# Nanobody design against a bacterial dUTP diphosphatase

The target was a bacterial dUTP diphosphatase: MQKNDEILYIKRINKFKLPLPAYHKGNGLDLRTSQNITLKPGKKVLVPTGFSIALPKDSIGLIKDRSSLAKKSLHVLAGVIDEDYRGEIGILLINLGKETFHAEKGSRIAQLLILPTKKVKVVEKKKLSLTSRGKNGWGSSGLS

The starting nanobody, numbered sequentially rather than by an antibody scheme: EVQLVESGGGLVQAGGSLRLSCVASGITVSNAALAWYRQPPGNERDWVATIYEDLTNYADSVKGRFTVSRDNAKNTLYLQMNSLEPEDTATYYCWDFQHGIWGQGTLVTVSS

Computed backbone of the complex, before any changes:
Amino acid sequence: MQKNDEILYIKRINKFKLPLPAYHKGNGLDLRTSQNITLKPGKKVLVPTGFSIALPKDSIGLIKDRSSLAKKSLHVLAGVIDEDYRGEIGILLINLGKETFHAEKGSRIAQLLILPTKKVKVVEKKKLSLTSRGKNGWGSSGLS
Amino acid sequence: EVQLVESGGGLVQAGGSLRLSCVASGITVSNAALAWYRQPPGNERDWVATIYEDLTNYADSVKGRFTVSRDNAKNTLYLQMNSLEPEDTATYYCWDFQHGIWGQGTLVTVSS
Repeated sequence: MQKNDEILYIKRINKFKLPLPAYHKGNGLDLRTSQNITLKPGKKVLVPTGFSIALPKDSIGLIKDRSSLAKKSLHVLAGVIDEDYRGEIGILLINLGKETFHAEKGSRIAQLLILPTKKVKVVEKKKLSLTSRGKNGWGSSGLS
Repeated sequence: EVQLVESGGGLVQAGGSLRLSCVASGITVSNAALAWYRQPPGNERDWVATIYEDLTNYADSVKGRFTVSRDNAKNTLYLQMNSLEPEDTATYYCWDFQHGIWGQGTLVTVSS
């Protein structure tokens, strides 16, 4: 059961007064750069956000691309934040485009999703149970 | 307990060079995401450089002049500063992303 009123605690790392991460559109919290960025084509940078977080119990953080930057071929690498991580949130960003990317301190660079986790026991089976898609497999035909 | 201790600051003439050191304890520098920041007099801390695994990144104002590196055997982070300008005058801090720890800082003064 998803609970919308769970709390994400946030701590400022430095004296900068950047806006707190907030939902802007959709389900992702804004992550902003705490520094000016210049990122040449083909290069990577670890972008500091100036915040650390305490995730709710049984959750993970996932840092994802903003669509506006993905259109410019900027991509977030990695981005899984474990429940017990208390360090600064860094955004590992790569420029897959042809132009140098510039962003000023405070610019929205990525978004943070807070997702519930399930812990599972991994068990091998020779045969998996069927579903309503079973015989259709990949790319269901749309006969229904 | 994680601790970072900066050293190597001092007074230097414009055009000169300094090497700053940050000795770490309680973490392994080879595996850490670490950064140098600087705080000019009367101003906010500014990012200078980051090192994480084989990635190094620099602020535009220092590219080509500053080099971040580490010596894993000494568990030490370095900042080599060349072609220093008066605008580089600041207290320099090292920063550990994972633990959220600053060092005490080391003052660099660049005279014209």

All structures and changes in binding described here were computed, not measured.

## CDR3 and the neighbouring CDR2 contacts

Phe97Leu likely made the binder neither tighter nor looser than the starting design, which remained the template for further swaps. In CDR3, Phe97 had packed against target Leu46, Pro48, Glu88 and Gly90, with a backbone-to-backbone hydrogen bond to Glu88. The smaller leucine lost that packing but kept the bond, and its backbone added another to target Tyr85. The binder's framework may also have compensated: Tyr37 gained contacts with target Ile13 and Glu88, and Trp47 with Pro48.

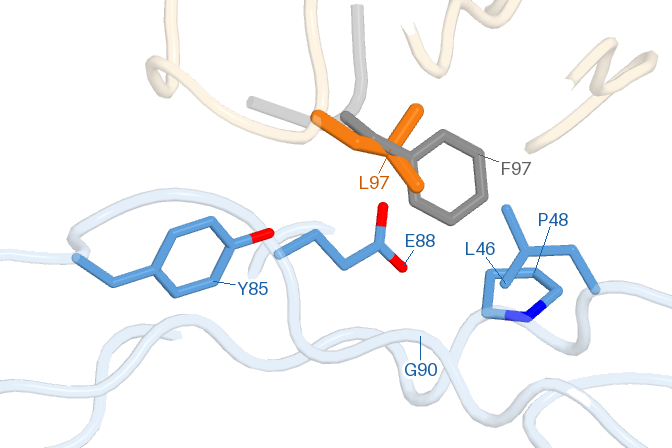
Phe97Leu beside target Leu46, Pro48, Tyr85, Glu88 and Gly90, with the old side chain gray, the new one orange and the target's residues blue. The close-ups each come from a single predicted structure, whose polar contacts are dashed; only those that persist from model to model count as bonds in the text.

Now, when it came to Asn57Ile + Trp95His, predicted binding got worse. Asn57 in CDR2 had rested against target Val45, while Trp95 in CDR3 had packed on Ile13 and Glu88 and hydrogen-bonded to the latter. The design could not be placed reliably on the target. Histidine offers much less surface than tryptophan, but either swap could have been responsible.

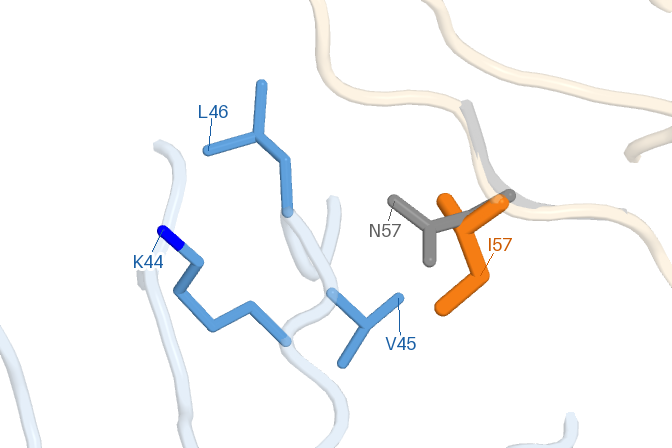
Asn57Ile laid onto the template's pose, near target Lys44, Val45 and Leu46.

With Asn57Tyr alone, the binder appeared in the prediction to bind far less tightly. No dependable binding pose emerged. The site against target Val45 may suit a small polar amide better than a large aromatic ring.

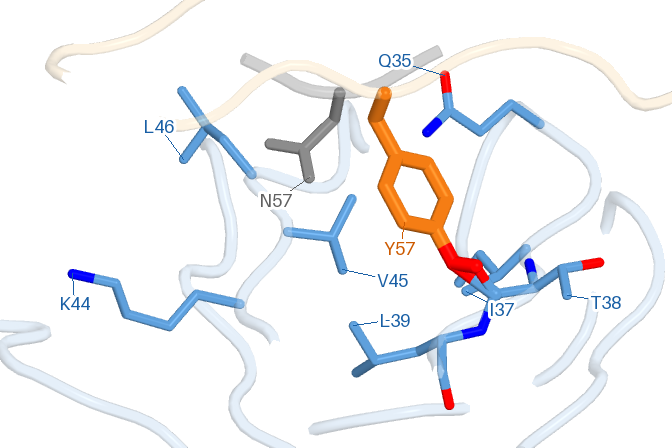
Asn57Tyr with target Gln35, Thr38, Lys44, Val45 and Leu46 around it.

Gln98Arg + Gly100Ala, both in CDR3, likely made a tighter binder, and this design became the template. Arg98 kept glutamine's backbone bond to target Gly87 and added packing on Tyr85, a natural partner for a long side chain with a flat tip. Gly100 had made no lasting contact, whereas Ala100 grazed target Arg86 and Gly87. Alanine might also have stiffened the loop, but neither swap was tested alone.

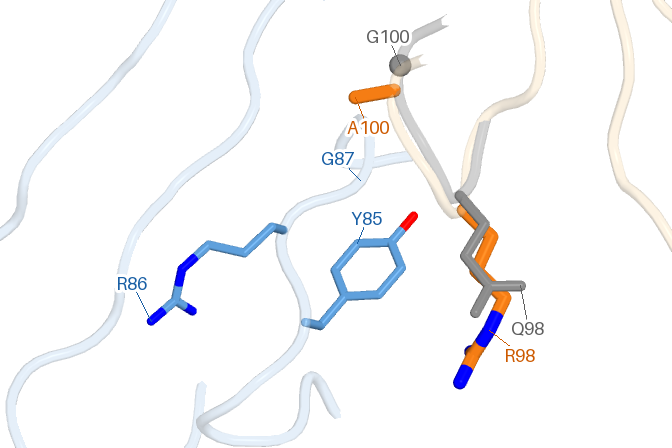
Gln98Arg + Gly100Ala alongside target Tyr85, Arg86 and Gly87.

As for Tyr52Met + Ala100Trp, predicted binding got much worse. The pair removed a CDR2 ring that had packed on target Leu46 and put a very large one where alanine had just brushed Arg86 and Gly87. With no trustworthy pose to inspect, lost packing and crowding were both plausible causes.

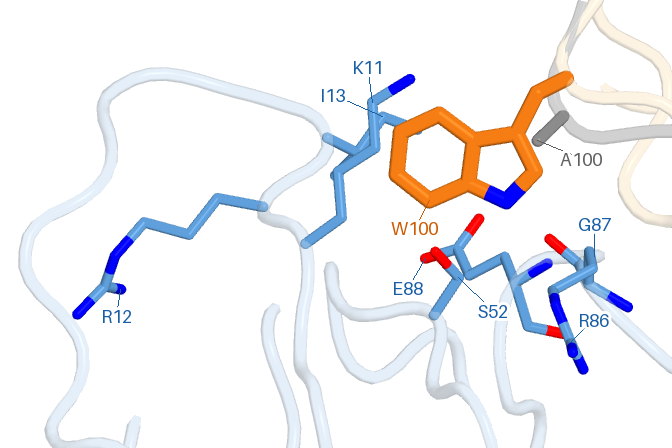
Ala100Trp near target Ile13, Ser52, Arg86, Gly87 and Glu88.

With Leu55Arg + Trp95Ile, the modelled binder appeared to hold the target far less tightly. Leu55 in CDR2 had lain against target Lys44, so arginine risked bringing two positive charges together. Isoleucine at 95 had neither the broad ring that covered target Ile13 nor a side-chain hydrogen-bond donor for Glu88. The pose was too uncertain to tell which mattered.

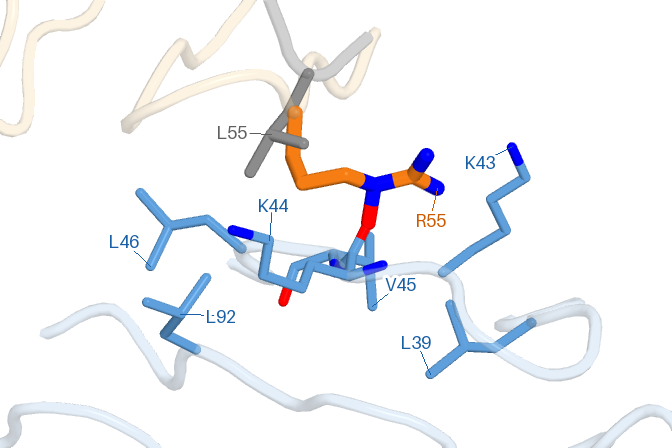
Leu55Arg near target Lys43, Lys44, Val45, Leu46 and Leu92.

Phe97His likely left the binder about as tight as the template, which stayed in place. Histidine kept the packing on target Leu46 and Glu88 and the backbone pairing with Glu88, but lost Pro48. Its polar ring allowed further hydrogen bonds to Glu88, including one to that residue's backbone. This looked like an even trade of hydrophobic contact for polar contact.

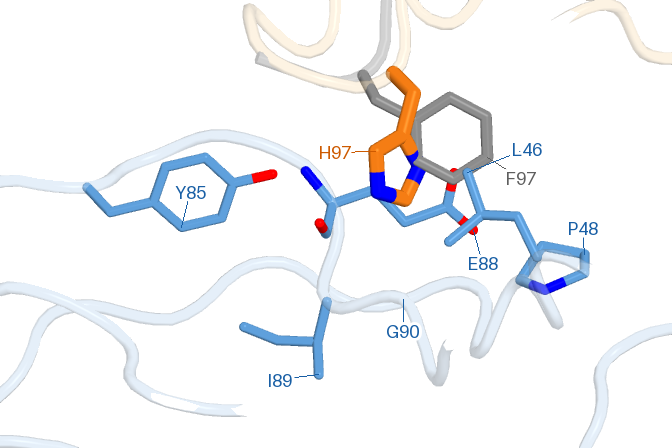
Phe97His beside target Leu46, Pro48, Tyr85 and Glu88.

When it came to Asn57Leu + Phe97Tyr + Arg98Met, computed binding fell sharply, and no convincing pose was found. The swaps put a hydrophobic residue by target Val45, added a hydroxyl to the ring on Leu46 and Pro48, and removed the arginine on Tyr85. Every design replacing Asn57 had now fared worse, although only the tyrosine swap isolated that position.

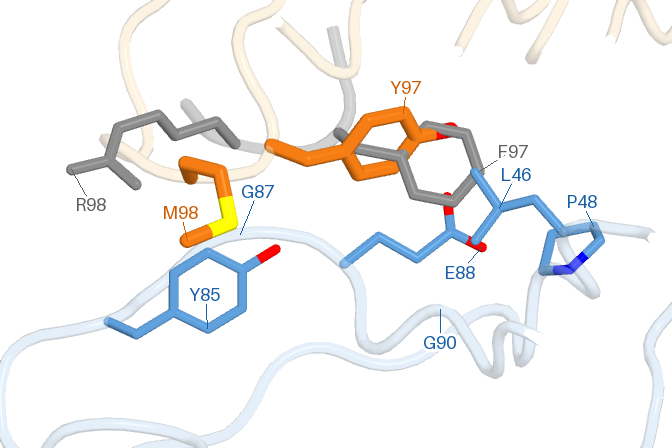
Phe97Tyr + Arg98Met with target Leu46, Pro48, Tyr85, Gly87 and Glu88.

## Around target Leu46 and Pro48

With Thr50His, the binder appeared in the prediction to bind more tightly, and the swap joined Arg98 and Ala100 in the template. Thr50 in CDR2 had been making only glancing contact with target Leu46. Histidine packed on both Leu46 and Pro48 and hydrogen-bonded to the backbone of Leu46. A strand like this offers hydrophobic side chains next to polar backbone groups, and a longer residue with a polar ring could evidently use both.

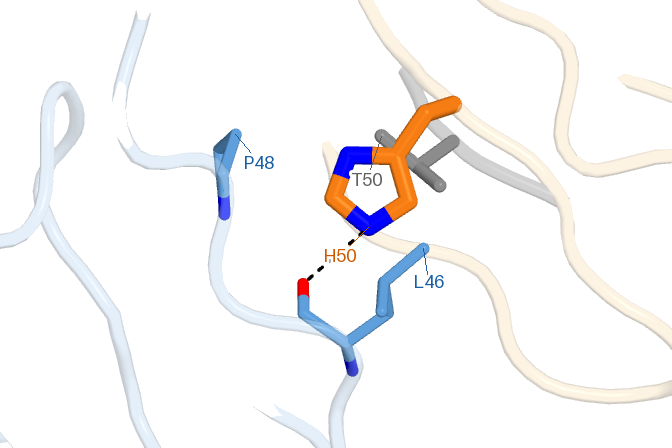
Thr50His next to target Leu46 and Pro48.

Ala33Leu likely made the binder much looser than the new template. This CDR1 alanine had only skimmed target Leu46. Leucine did pack on it, and binder Tyr37 gained a hydrogen bond to target Glu88. However, binder Tyr52 and Phe97 both lost Leu46, and Arg98 lost its backbone bond to Gly87. The branched side chain seems to have won its contact by displacing its neighbours.

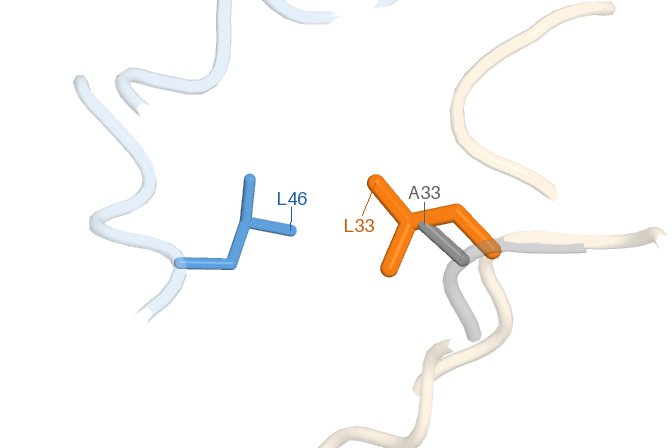
Ala33Leu next to target Leu46.

## CDR3 along the target's Tyr85 to Glu88 loop

Now, for Phe97Ile, predicted binding got much worse. Isoleucine kept the packing and backbone bond with target Glu88 but lost Leu46 and Pro48. Binder Arg98 also lost its bond to Gly87, while framework Arg45 gained a backbone bond to target Lys15. Leucine had given up that packing without a net cost in an earlier template, so shape may have mattered: isoleucine branches right beside the backbone and could have disturbed the loop.

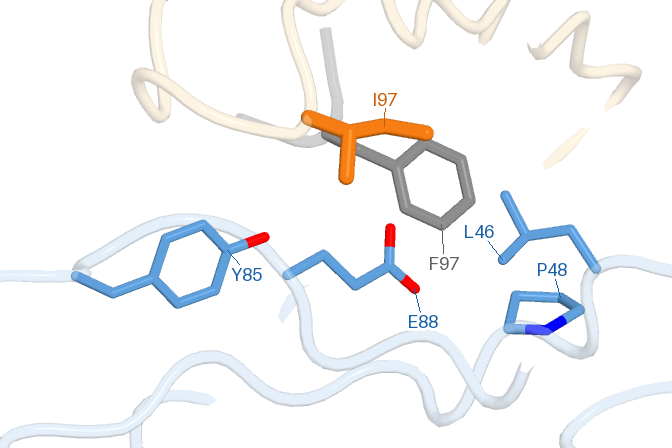
Phe97Ile beside target Leu46, Pro48, Tyr85 and Glu88.

With Phe97Met + Ala100His, the binder appeared to bind far less tightly in the model, which gave no reliable pose. A flexible chain replaced the ring on target Leu46 and Pro48, and a ring replaced the methyl group lightly touching Ser52, Arg86 and Gly87. This design alone could not separate the two effects.

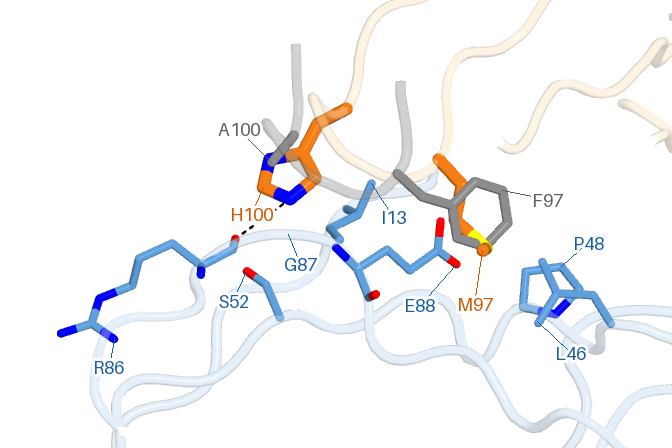
Phe97Met + Ala100His among target Leu46, Pro48, Ser52, Arg86, Gly87 and Glu88.

Phe97Lys + Arg98Gln + Ala100Ile likely made the binder much looser too, and its position on the target was unresolved. Lysine brought a charge to the hydrophobic Leu46 and Pro48 patch, albeit near the acidic Glu88. Position 98 returned to the glutamine that had not packed on Tyr85, and position 100 again grew bulkier. Any of these could have contributed.

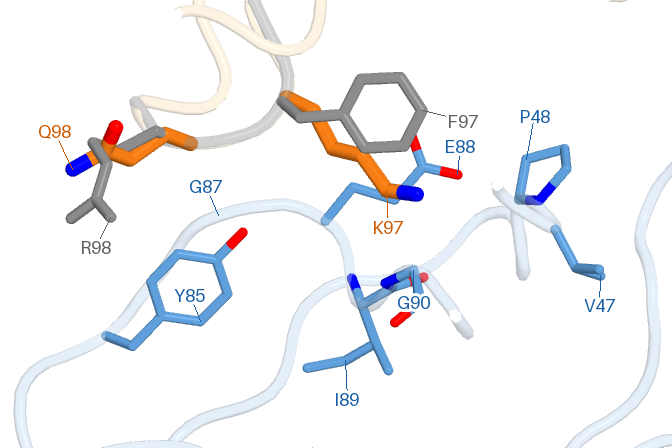
Phe97Lys + Arg98Gln laid onto the template's pose, near target Pro48, Tyr85, Gly87 and Glu88.

## CDR1 and position 97

When it came to Thr28Asp + Ala32Gly + Phe97Met, predicted binding got better, and all three swaps went into the template. Neither CDR1 position touched the target consistently, before or after. Met97 preserved phenylalanine's packing on target Leu46, Pro48 and Glu88, along with the backbone bond. Binder Arg45 gained a backbone hydrogen bond to target Asn14, while His50 lost Pro48 and Arg98 lost Tyr85.

Those contacts did not clearly explain the gain, and no single swap could be credited. Still, methionine was tolerated here, which cast suspicion on His100 in the earlier pair.

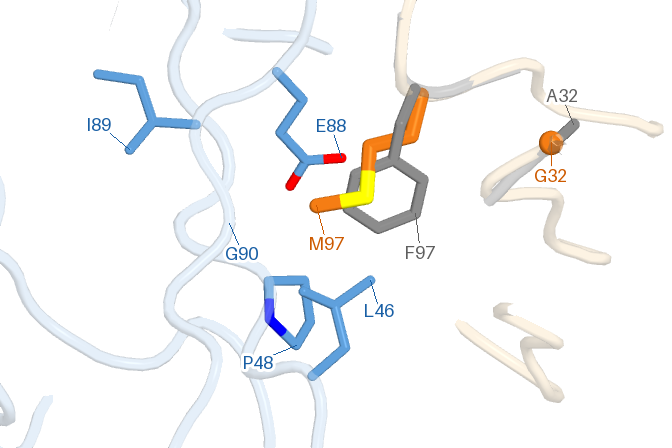
Phe97Met + Ala32Gly with target Leu46, Pro48, Glu88, Ile89 and Gly90.

With Met97Ile, the binder appeared in the prediction to bind much less tightly. The backbone bond to target Glu88 survived, but the packing on Leu46, Pro48 and Glu88 did not. Binder Tyr37 also lost target Ile13, and Arg45 lost its bond to Asn14. Isoleucine had now done badly in two templates, supporting the idea that branching next to the backbone fits poorly here.

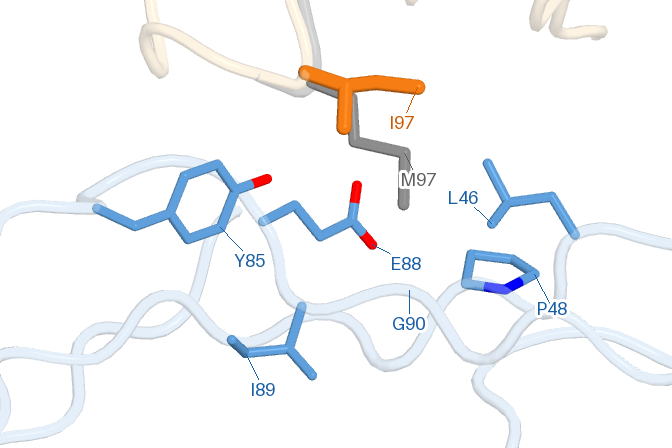
Met97Ile beside target Leu46, Pro48, Tyr85 and Glu88.

Ala33Met likely made the binder neither tighter nor looser, so the template kept alanine. Methionine made no stable target contact, giving up alanine's faint touch on Leu46, and binder Tyr52 lost its packing on target Leu92. Unlike leucine, this unbranched, flexible chain may have been able to bend out of the way.

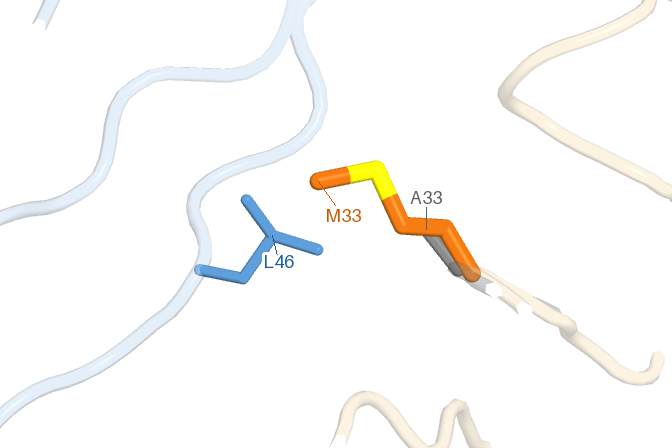
Ala33Met near target Leu46.

## What the interface favors

The best design carried Thr28Asp + Ala32Gly + Thr50His + Phe97Met + Gln98Arg + Gly100Ala. It was predicted to bind far better than the starting nanobody, with moderate confidence in the modelled interface.

Its sequence was: EVQLVESGGGLVQAGGSLRLSCVASGIDVSNGALAWYRQPPGNERDWVAHIYEDLTNYADSVKGRFTVSRDNAKNTLYLQMNSLEPEDTATYYCWDMRHAIWGQGTLVTVSS

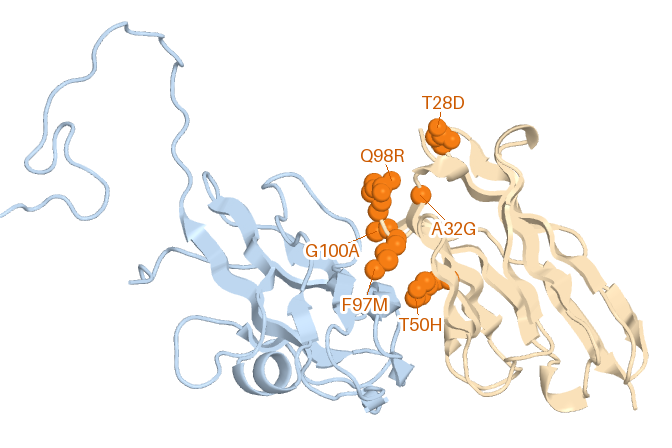
The whole final complex, with the target pale blue, the binder pale orange and the side chains that differ from the start as orange spheres.

The predictions favor a binder that surrounds target Leu46 and pairs its CDR3 backbone with Gly87 and Glu88. Binder His50, Tyr52 and Met97 shared Leu46, while positions 97 and 98 supplied the backbone bonds. Trp95 packed on target Ile13 and hydrogen-bonded to Glu88, and Leu55 lay against Lys44. Framework residues Tyr37, Glu44, Arg45, Trp47 and Trp102 added contacts with target Ile13, Asn14, Lys15 and Gln35.

At binder position 50, the models favor histidine, which both packs and reaches the target backbone, and which gave the only gain from a single swap. At 97, they favor methionine or phenylalanine reaching Leu46 and Pro48, with histidine and leucine tolerated. Arginine at 98 and alanine at 100 are favored as a pair, and alanine suffices at 33.

The clearest things to avoid are isoleucine at 97, leucine at 33 and tyrosine at 57. The predictions also lean against bulk at 100 and against replacing Tyr52, Leu55 or Trp95, although those changes were only ever tested alongside other swaps.